# Designing a minibinder against a Parcubacteria mRNA interferase

The target is an mRNA interferase from the Parcubacteria group.

Target sequence: MPHIESYPKKGDIAWCTLNPIKGHEQSGLRPCVVISGSIFNQKTGTAVVCPITSKDKKDFYFRIVVETLTVKGFIMADQIRTVDWKERVIRIDGSVSVSALQKVYGTLSVLFDTV

Starting binder sequence: SKEEEAFEILIRAGKEAAKVFEEVERNGLDEEEIEELFREALRKALKEFSDEESDEIFNKAKKKLEKHISGFPPQSRYLVIFLAALAIALKKLQ

Here is the predicted structure of the unmutated complex.
């Protein structure tokens, strides 16, 4: 399966091959928003991402809406993870709005306020 | 330089965190096992610190954050704690 040849950029919608963490659920190709910076992604070969789901969560704590031409759903900031993008990212499919990305950062602001 | 040292820490950290997620996907790990993997990842990222210092930094981040991220799945909770611990460590190097 072809993979991207260059590093993902902050805000990209990256289609990632992910497996259920407990190994009991389905595996699949899922859209994710890239939240880590481009230089970090390039240098590490990894990216910090949040998956996008079509399922609306009852608790709106992390309900951040994405609607592009090809992707509709909610950014799951509580499902933040890292991926090896060389192995996991199949393609880039545009990017989220600046507003959506800012909401992700606001939700995860504890990362920026711990220092 | 201090900037180069900080960047090298971040590079190691990113690679180690990705390895933790690979392990968690491969094996059905409980919360305690996931925490230990992230503690070890932090020790490896923070070569400039002793294991005891690394664990203390991790504990500080965990205490500060646990109330705010209790609803996160364990792997995501400990990733956030790990990233916060890195920020604390980098500040100490300044």
């Amino acid at each position: 399966m072809p993979h991207i040849e260059s590093y993902p950029k902050k805000g990209d919608i990256a289609w990632c091959t992910l497996n259920p963490i407990k190994g009991h659920e389905q595996s699949g190709l899922r859209p994710c928003v890239v939240i880590s910076g481009s230089i970090f992604n390039q240098k590490t070969g990894t990216a910090v991402v949040c998956p996008i789901t079509s399922k609306d969560k009852k608790d709106f704590y992390f309900r951040i809406v994405v609607e592009t031409l090809t992707v509709k759903g909610f950014i799951m900031a509580d499902q933040i993870r890292t991926v090896d993008w060389k192995e996991r990212v199949i393609r880039i499919d545009g990017s989220v709005s600046v507003s959506a990305l800012q909401k992700v950062y606001g939700t995860l602001s504890v990362l920026f306020d711990t220092v | 330089s201090k900037e180069e040292e900080a960047f090298e820490i971040l590079i190691r950290a990113g690679k180690e965190a990705a390895k933790v997620f690979e392990e968690v996907e491969r094996n059905g790990l409980d919360e305690e096992e996931i925490e230990e993997l992230f503690r070890e990842a932090l020790r490896k990222a923070l070569k400039e610190f002793s294991d005891e210092e690394s664990d203390e930094i991790f504990n500080k981040a965990k205490k500060k954050l646990e109330k705010h991220i209790s609803g996160f799945p364990p792997q995501s909770r400990y990733l956030v704690i790990f990233l916060a611990a890195l920020a604390i460590a980098l500040k100490k190097l300044q």

All structures and binding effects here are computed estimates that only experiments could confirm.

## N27P

What happens if the binder's Asn27, a loop residue with no lasting target contact, becomes proline? The mutant ranks worse than the reference, the best design so far, which here is the starting sequence.

Pro27 makes no steady contact either, but the binder's Ala17 and Ala18 lose their backbone hydrogen bonds to target Thr82. Proline's constrained backbone may shift the preceding helix.

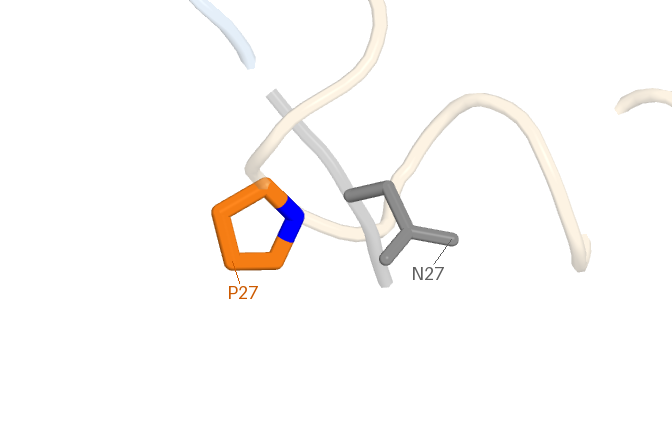
N27P, with no target residue near enough to draw; close-ups show the old side chain in gray, the new in orange and target residues in blue. Only one of the repeated predictions is pictured each time, with dashes for its possible hydrogen bonds; a bond that most other predictions lack is treated as absent in the text.

## I88L

In the binder's fourth helix, Ile88 only grazes target Val115. How does its isomer leucine compare? Computed binding is about level, and the reference stays.

Leu88 rests against Val115, while the binder's Lys91 leaves it. One contact seems simply to replace another.

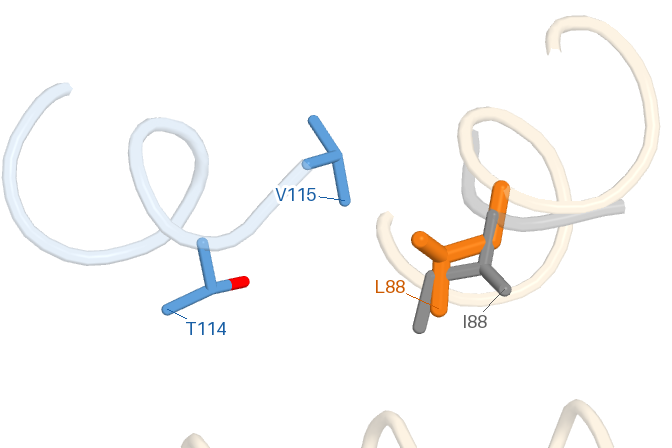
I88L beside target Thr114 and Val115.

## K64R and S76T

The binder's Lys64, in the third helix, touches target Thr114 and hydrogen-bonds to its backbone. Ser76, in the fourth, bonds to the backbone of target Asp78 and Ile80 and lies against Gln79 and Ile80. What do conservative swaps at both do? The predicted effect is strongly negative, so neither is kept.

Arg64 moves to target Val115, and Thr76 holds only Asp78. Threonine's extra methyl may crowd a close approach to the backbone, though the pair doesn't isolate either swap.

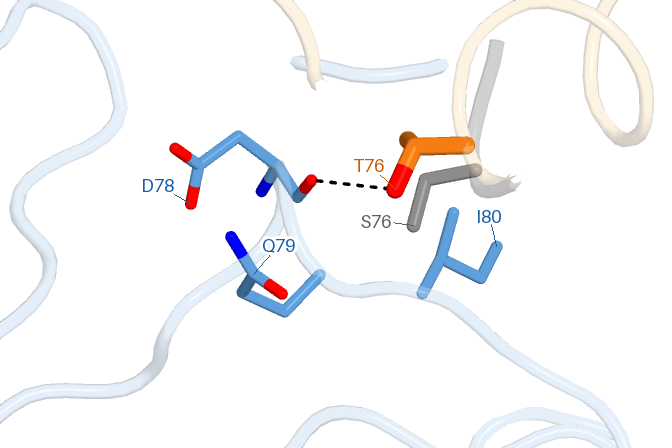
S76T with target Asp78, Gln79 and Ile80.

## L83E

The binder's Leu83, in the fourth helix, has no steady target partner. What would an acid do here? The mutant ranks about even, leaving the reference in place.

Glu83 reaches target Phe112, but the binder's Val80 lets go of target Leu111 and other nearby contacts rearrange. The gains and losses may cancel.

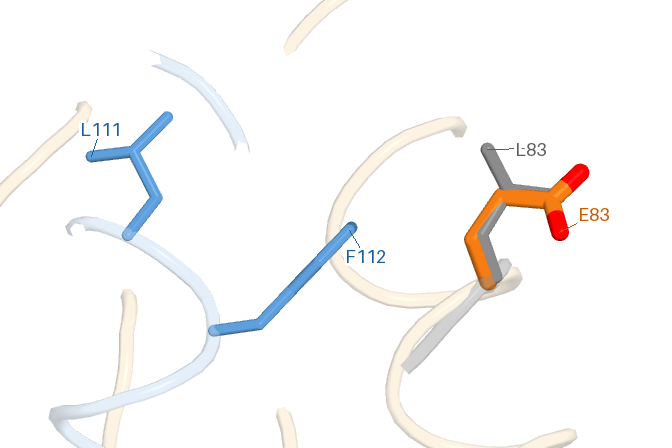
L83E near target Leu111 and Phe112.

## K64L

Does it matter if the binder's Lys64, with its hydrogen bond to the backbone of target Thr114, becomes leucine? The predicted effect is roughly neutral, and the swap is not adopted.

Leu64 lies against target Val115 instead. The bond appears dispensable, perhaps because an exposed lysine can be satisfied as well by water.

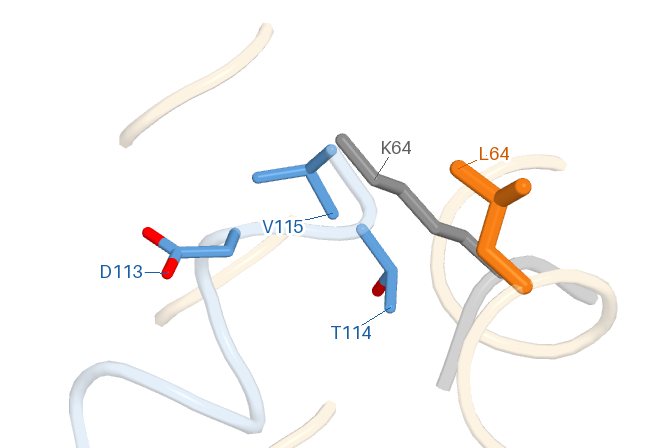
K64L alongside target Asp113, Thr114 and Val115.

## L65Q

Next along the third helix, the binder's Leu65 just brushes target Val110. What follows from making it a polar glutamine? Computed binding goes down, so leucine stays.

Gln65 touches target Leu111 and hydrogen-bonds to its backbone, while the binder's Ser76 loses contact with target Gln79. The new bond may not repay the cost of placing an amide among hydrophobic groups.

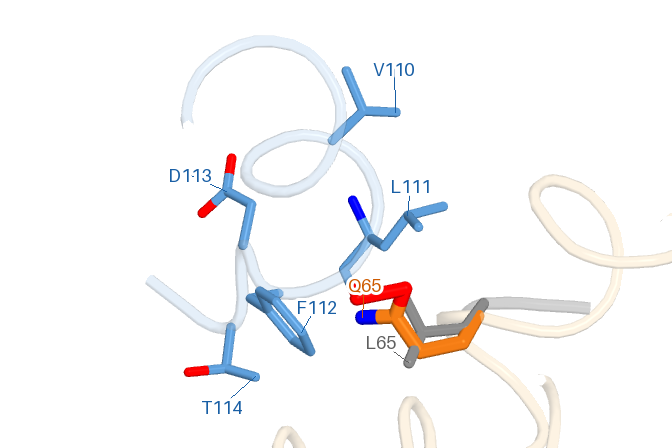
L65Q facing the target stretch from Val110 to Thr114.

## E25K

Glu25, in the binder's first helix, forms salt bridges with target Arg81 and Arg88, and touches Asn19 while bonding to its backbone. What does reversing the charge do? The swap is predicted to destabilize the complex and is dropped.

Lys25 makes none of those contacts and puts a positive charge near Arg88. The binder's backbone bonds to target Thr82 also vanish. Repulsion in place of attraction is the likely cause.

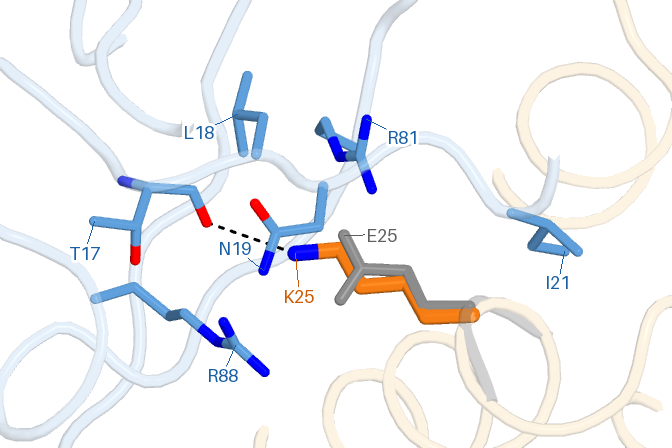
E25K among target residues including Asn19, Arg81 and Arg88.

## S76E and K91D

The binder's Ser76 bonds to the backbone of target Asp78 and Ile80, and Lys91, late in the same helix, leans on target Val115. How does the design fare with acids at both? It ranks far worse, and the reference stands.

No reliable bound arrangement emerges, so new contacts cannot be read. Glutamate could be too long for the serine's site and repelled by Asp78, but Asp91 may contribute too.

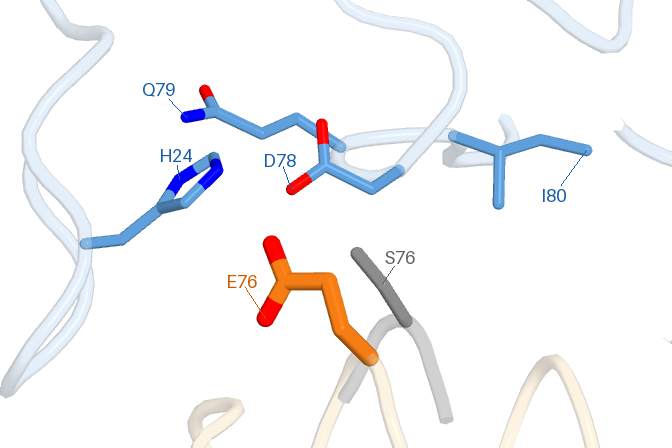
S76E with target His24, Asp78, Gln79 and Ile80.

## F21H

Phe21, in the binder's first helix, lies against target Arg81. Can histidine's smaller, more polar ring stand in? The swap is computed to be unfavorable and is set aside.

His21 touches both Arg81 and Thr82 of the target, but the binder's Ala17 and Ala18 lose their backbone bonds to Thr82. The phenyl ring may be better at seating this helix.

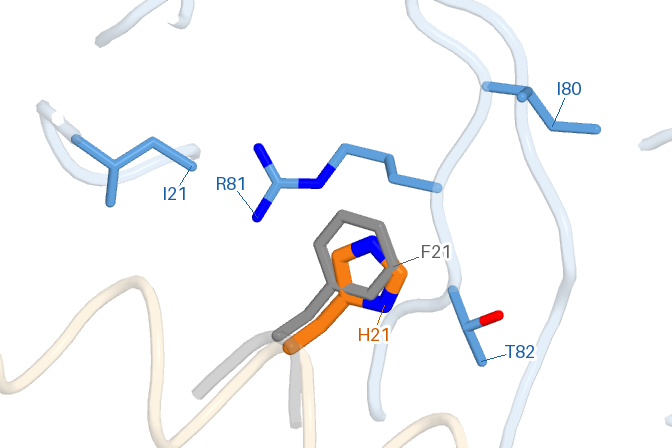
F21H near target Ile21, Ile80, Arg81 and Thr82.

## S76H

What if histidine alone replaces the binder's Ser76, the hydrogen-bond partner of target Asp78 and Ile80? The predicted effect is negative, so serine remains.

His76 touches Asp78 and Gln79 and keeps the backbone bond to Ile80, but not the one to Asp78. As a lone swap, it suggests that serine's small hydroxyl side chain suits this spot, consistent with the earlier paired mutants.

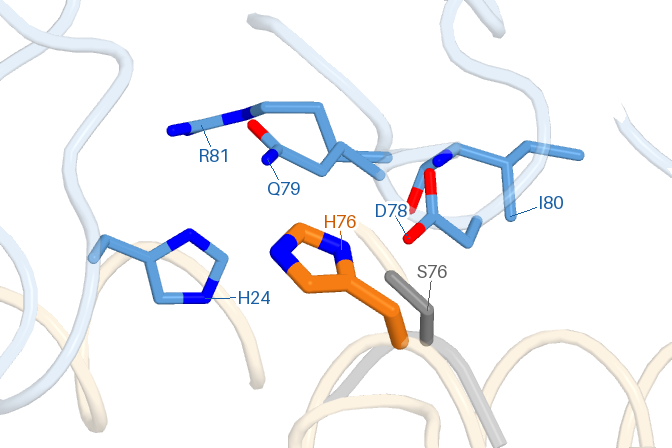
S76H beside target His24 and the stretch from Asp78 to Arg81.

## F21M and K91R

The binder's Phe21 contacts target Arg81, and its Lys91 contacts target Val115. What comes of keeping the first hydrophobic and the second basic, with methionine and arginine? Computed binding goes down sharply, and both swaps are discarded.

Arg91 bonds to the backbone of Val115. Met21 trades Arg81 for target Thr82, which loses its backbone bond to the binder's Ala18. Removing the phenyl ring could again be costly, although the effects of the swaps cannot be separated.

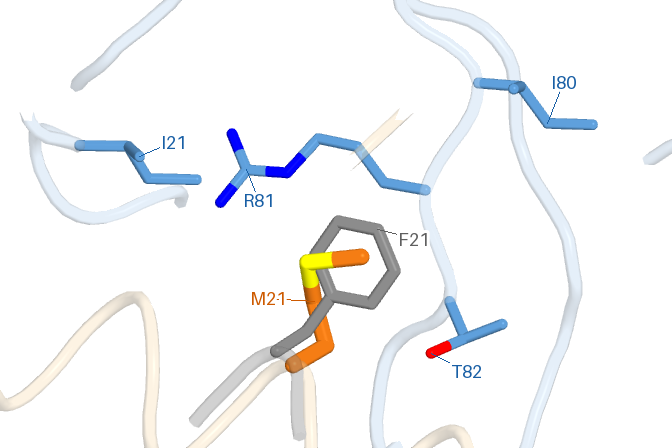
F21M with target Ile21, Ile80, Arg81 and Thr82.

## A17L and S76V

The binder's Ala17 makes a backbone hydrogen bond with target Thr82, while Ser76 bonds to target Asp78 and Ile80. What do larger, hydrophobic side chains do at these sites? The pair is computed to be highly unfavorable and goes no further.

The model cannot place this binder with any certainty. Valine lacks serine's hydroxyl, and leucine may crowd the approach to Thr82; either or both could be responsible.

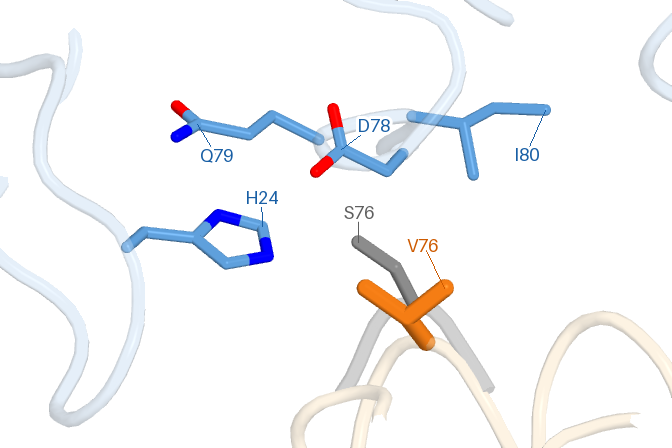
S76V near target His24, Asp78, Gln79 and Ile80.

## L79A

From the binder's fourth helix, Leu79 spans target Ile80, Arg81 and Thr82. What does trimming it to alanine do? The mutant ranks far worse, and leucine is retained.

Ala79 has no lasting target contact. The binder's Ala17 and Phe21 now touch Thr82, but the backbone bonds to it disappear. Leucine probably fills a central space and supports the contacts around it.

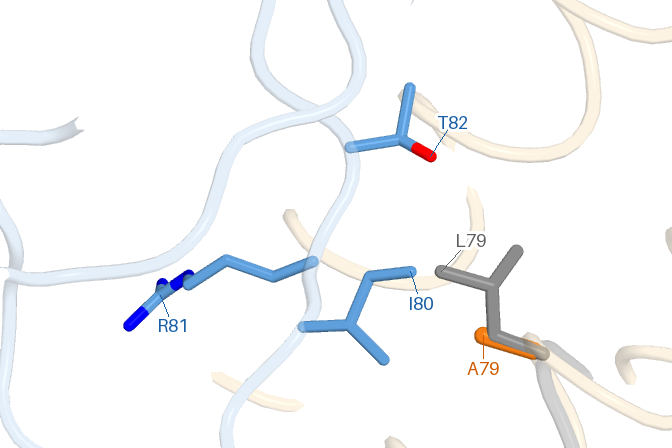
L79A opposite target Ile80, Arg81 and Thr82.

## E22I

Glu22, in the binder's first helix, forms a salt bridge with target Arg88. How would isoleucine serve here? It is predicted to destabilize the complex, so the reference holds.

Ile22 finds no steady partner. Losing the charge pair is the simplest explanation, and it echoes the result at the binder's Glu25.

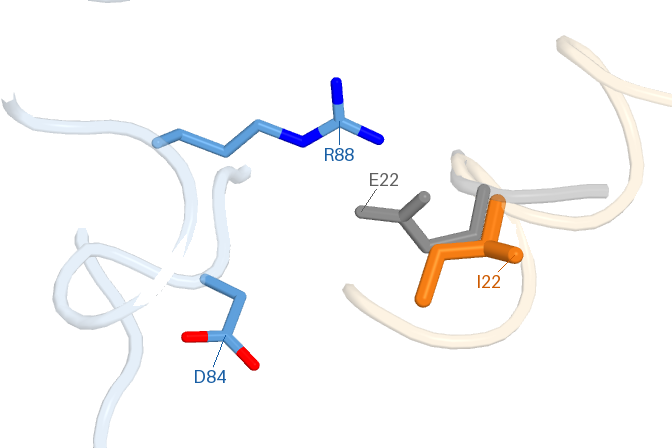
E22I near target Asp84 and Arg88.

## L83M and K91Y

The binder's Leu83 has no regular target contact, and Lys91 touches target Val115. What happens with methionine and tyrosine in their places? Computed binding goes up, and this mutant becomes the reference.

Met83 reaches target Phe112, and the binder's Lys64 and Leu65 settle against Val115, while Tyr91 has no steady contact. Flexible, nonpolar methionine may suit the aromatic ring. However, Glu83 also reached Phe112 without a gain, and neither swap is tested alone, so the credit belongs to the pair.

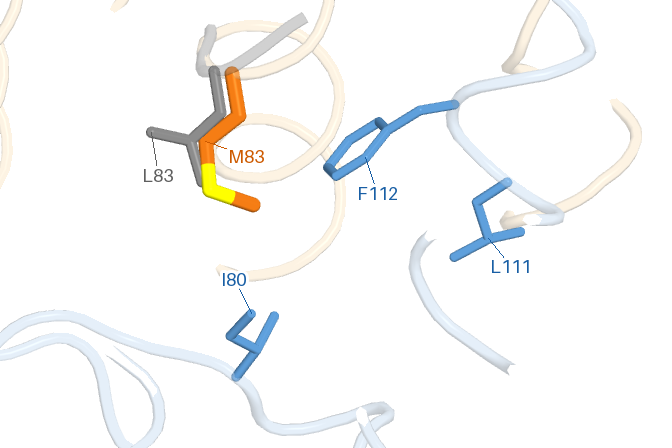
L83M with target Ile80, Leu111 and Phe112.

## L65F

In the new reference, the binder's Leu65 nestles against target Leu111 and Val115. What does a bulkier phenylalanine do? The predicted effect is negative, and the swap is left behind.

Phe65 keeps Leu111 and reaches target Phe112, but both it and the binder's Lys64 lose Val115. Taken with the glutamine mutant, this suggests that leucine's shape matters as well as its hydrophobicity.

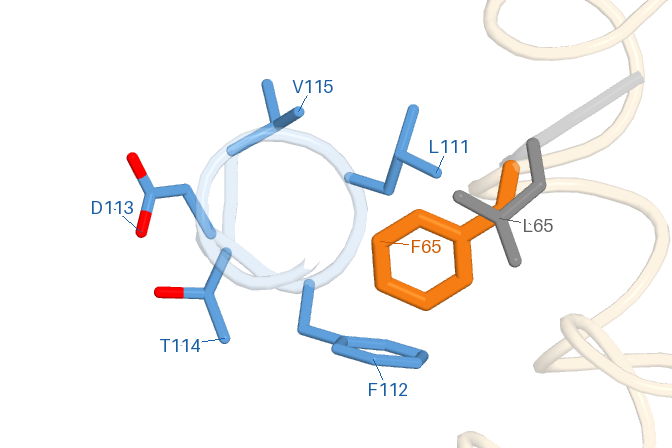
L65F facing the target stretch from Leu111 to Val115.

## A87L

The binder's Ala87, a helical turn beyond Met83, has no steady target contact in the reference. What if it grows to leucine? The swap is predicted to stabilize the complex and joins L83M and K91Y in a new reference.

Leu87 meets target Phe112, and the binder's Ile88 gains contact with target Val115. The longer side chain likely covers hydrophobic surface that alanine could not reach.

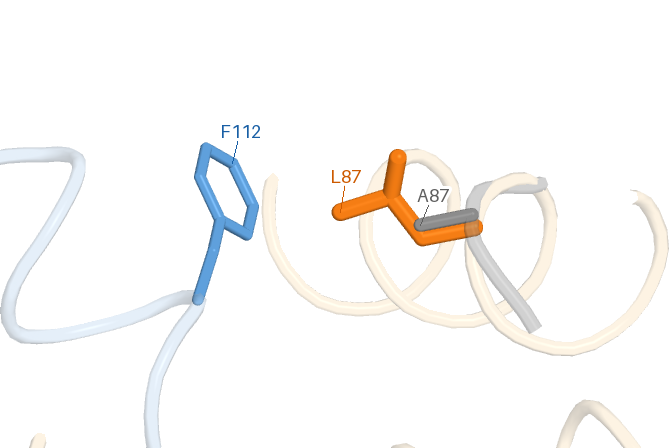
A87L beside target Phe112.

## L10W

Leu10, in the binder's first helix, makes only glancing contact with target Phe40. Does tryptophan's large ring make a difference? Computed binding hardly moves, and the reference is unchanged.

Trp10 also just skims Phe40, so the added bulk apparently buys little. The binder's Ser76 loses its bond to target Asp78, a change the local contacts don't explain.

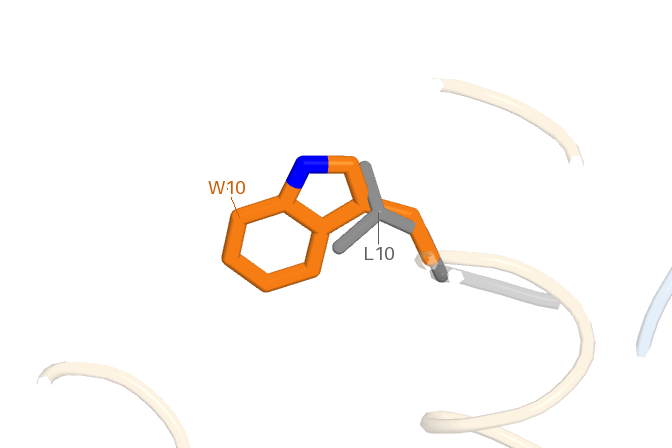
L10W, with no target residue close enough to draw.

## What this target wants from a binder

The best design carries L83M, K91Y and A87L. It ranks better than the start, and its interface is predicted with confidence.

Final binder sequence: SKEEEAFEILIRAGKEAAKVFEEVERNGLDEEEIEELFREALRKALKEFSDEESDEIFNKAKKKLEKHISGFPPQSRYLVIFMAALLIALYKLQ

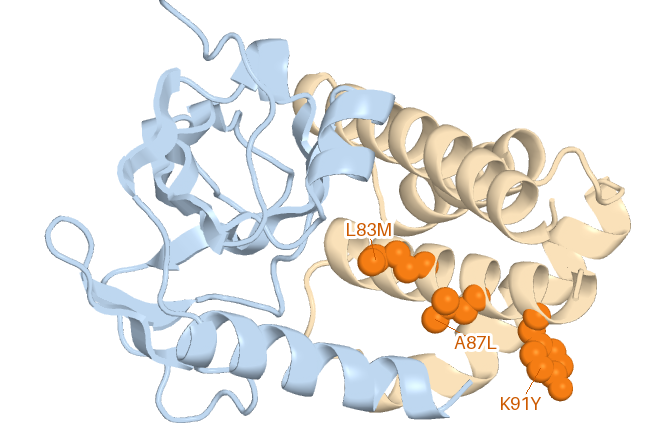
The final complex, with the target in pale blue, the binder in pale orange and side chains that differ from the start as orange spheres.

The predictions favor a close fit along the target's stretch from Asp78 to Thr82. The binder supplies a small hydrogen-bonding serine at 76, a space-filling leucine at 79 and a phenyl ring at 21, with Ala17 and Ala18 making backbone bonds to Thr82. Beside these, acids at binder positions 22 and 25 complement target Arg88, with Glu25 also engaging Arg81.

Around target Leu111, Phe112 and Val115, the predictions favor medium-sized hydrophobic side chains: leucine at binder positions 65 and 87, and methionine at 83, whose benefit is seen only together with Tyr91. Binder positions 10, 64 and 88 each tolerate the lone swap tried. The binder's Phe7, Ile11 and Phe72 also line the interface, but their preferences are untested.

In the binder, the predictions argue against enlarging Ser76, shrinking Leu79, replacing the ring of Phe21, removing the first helix's salt bridges, putting glutamine or phenylalanine at 65, or placing proline at 27. A new contact alone is no guarantee of better computed binding, since several mutants gain one and still rank worse.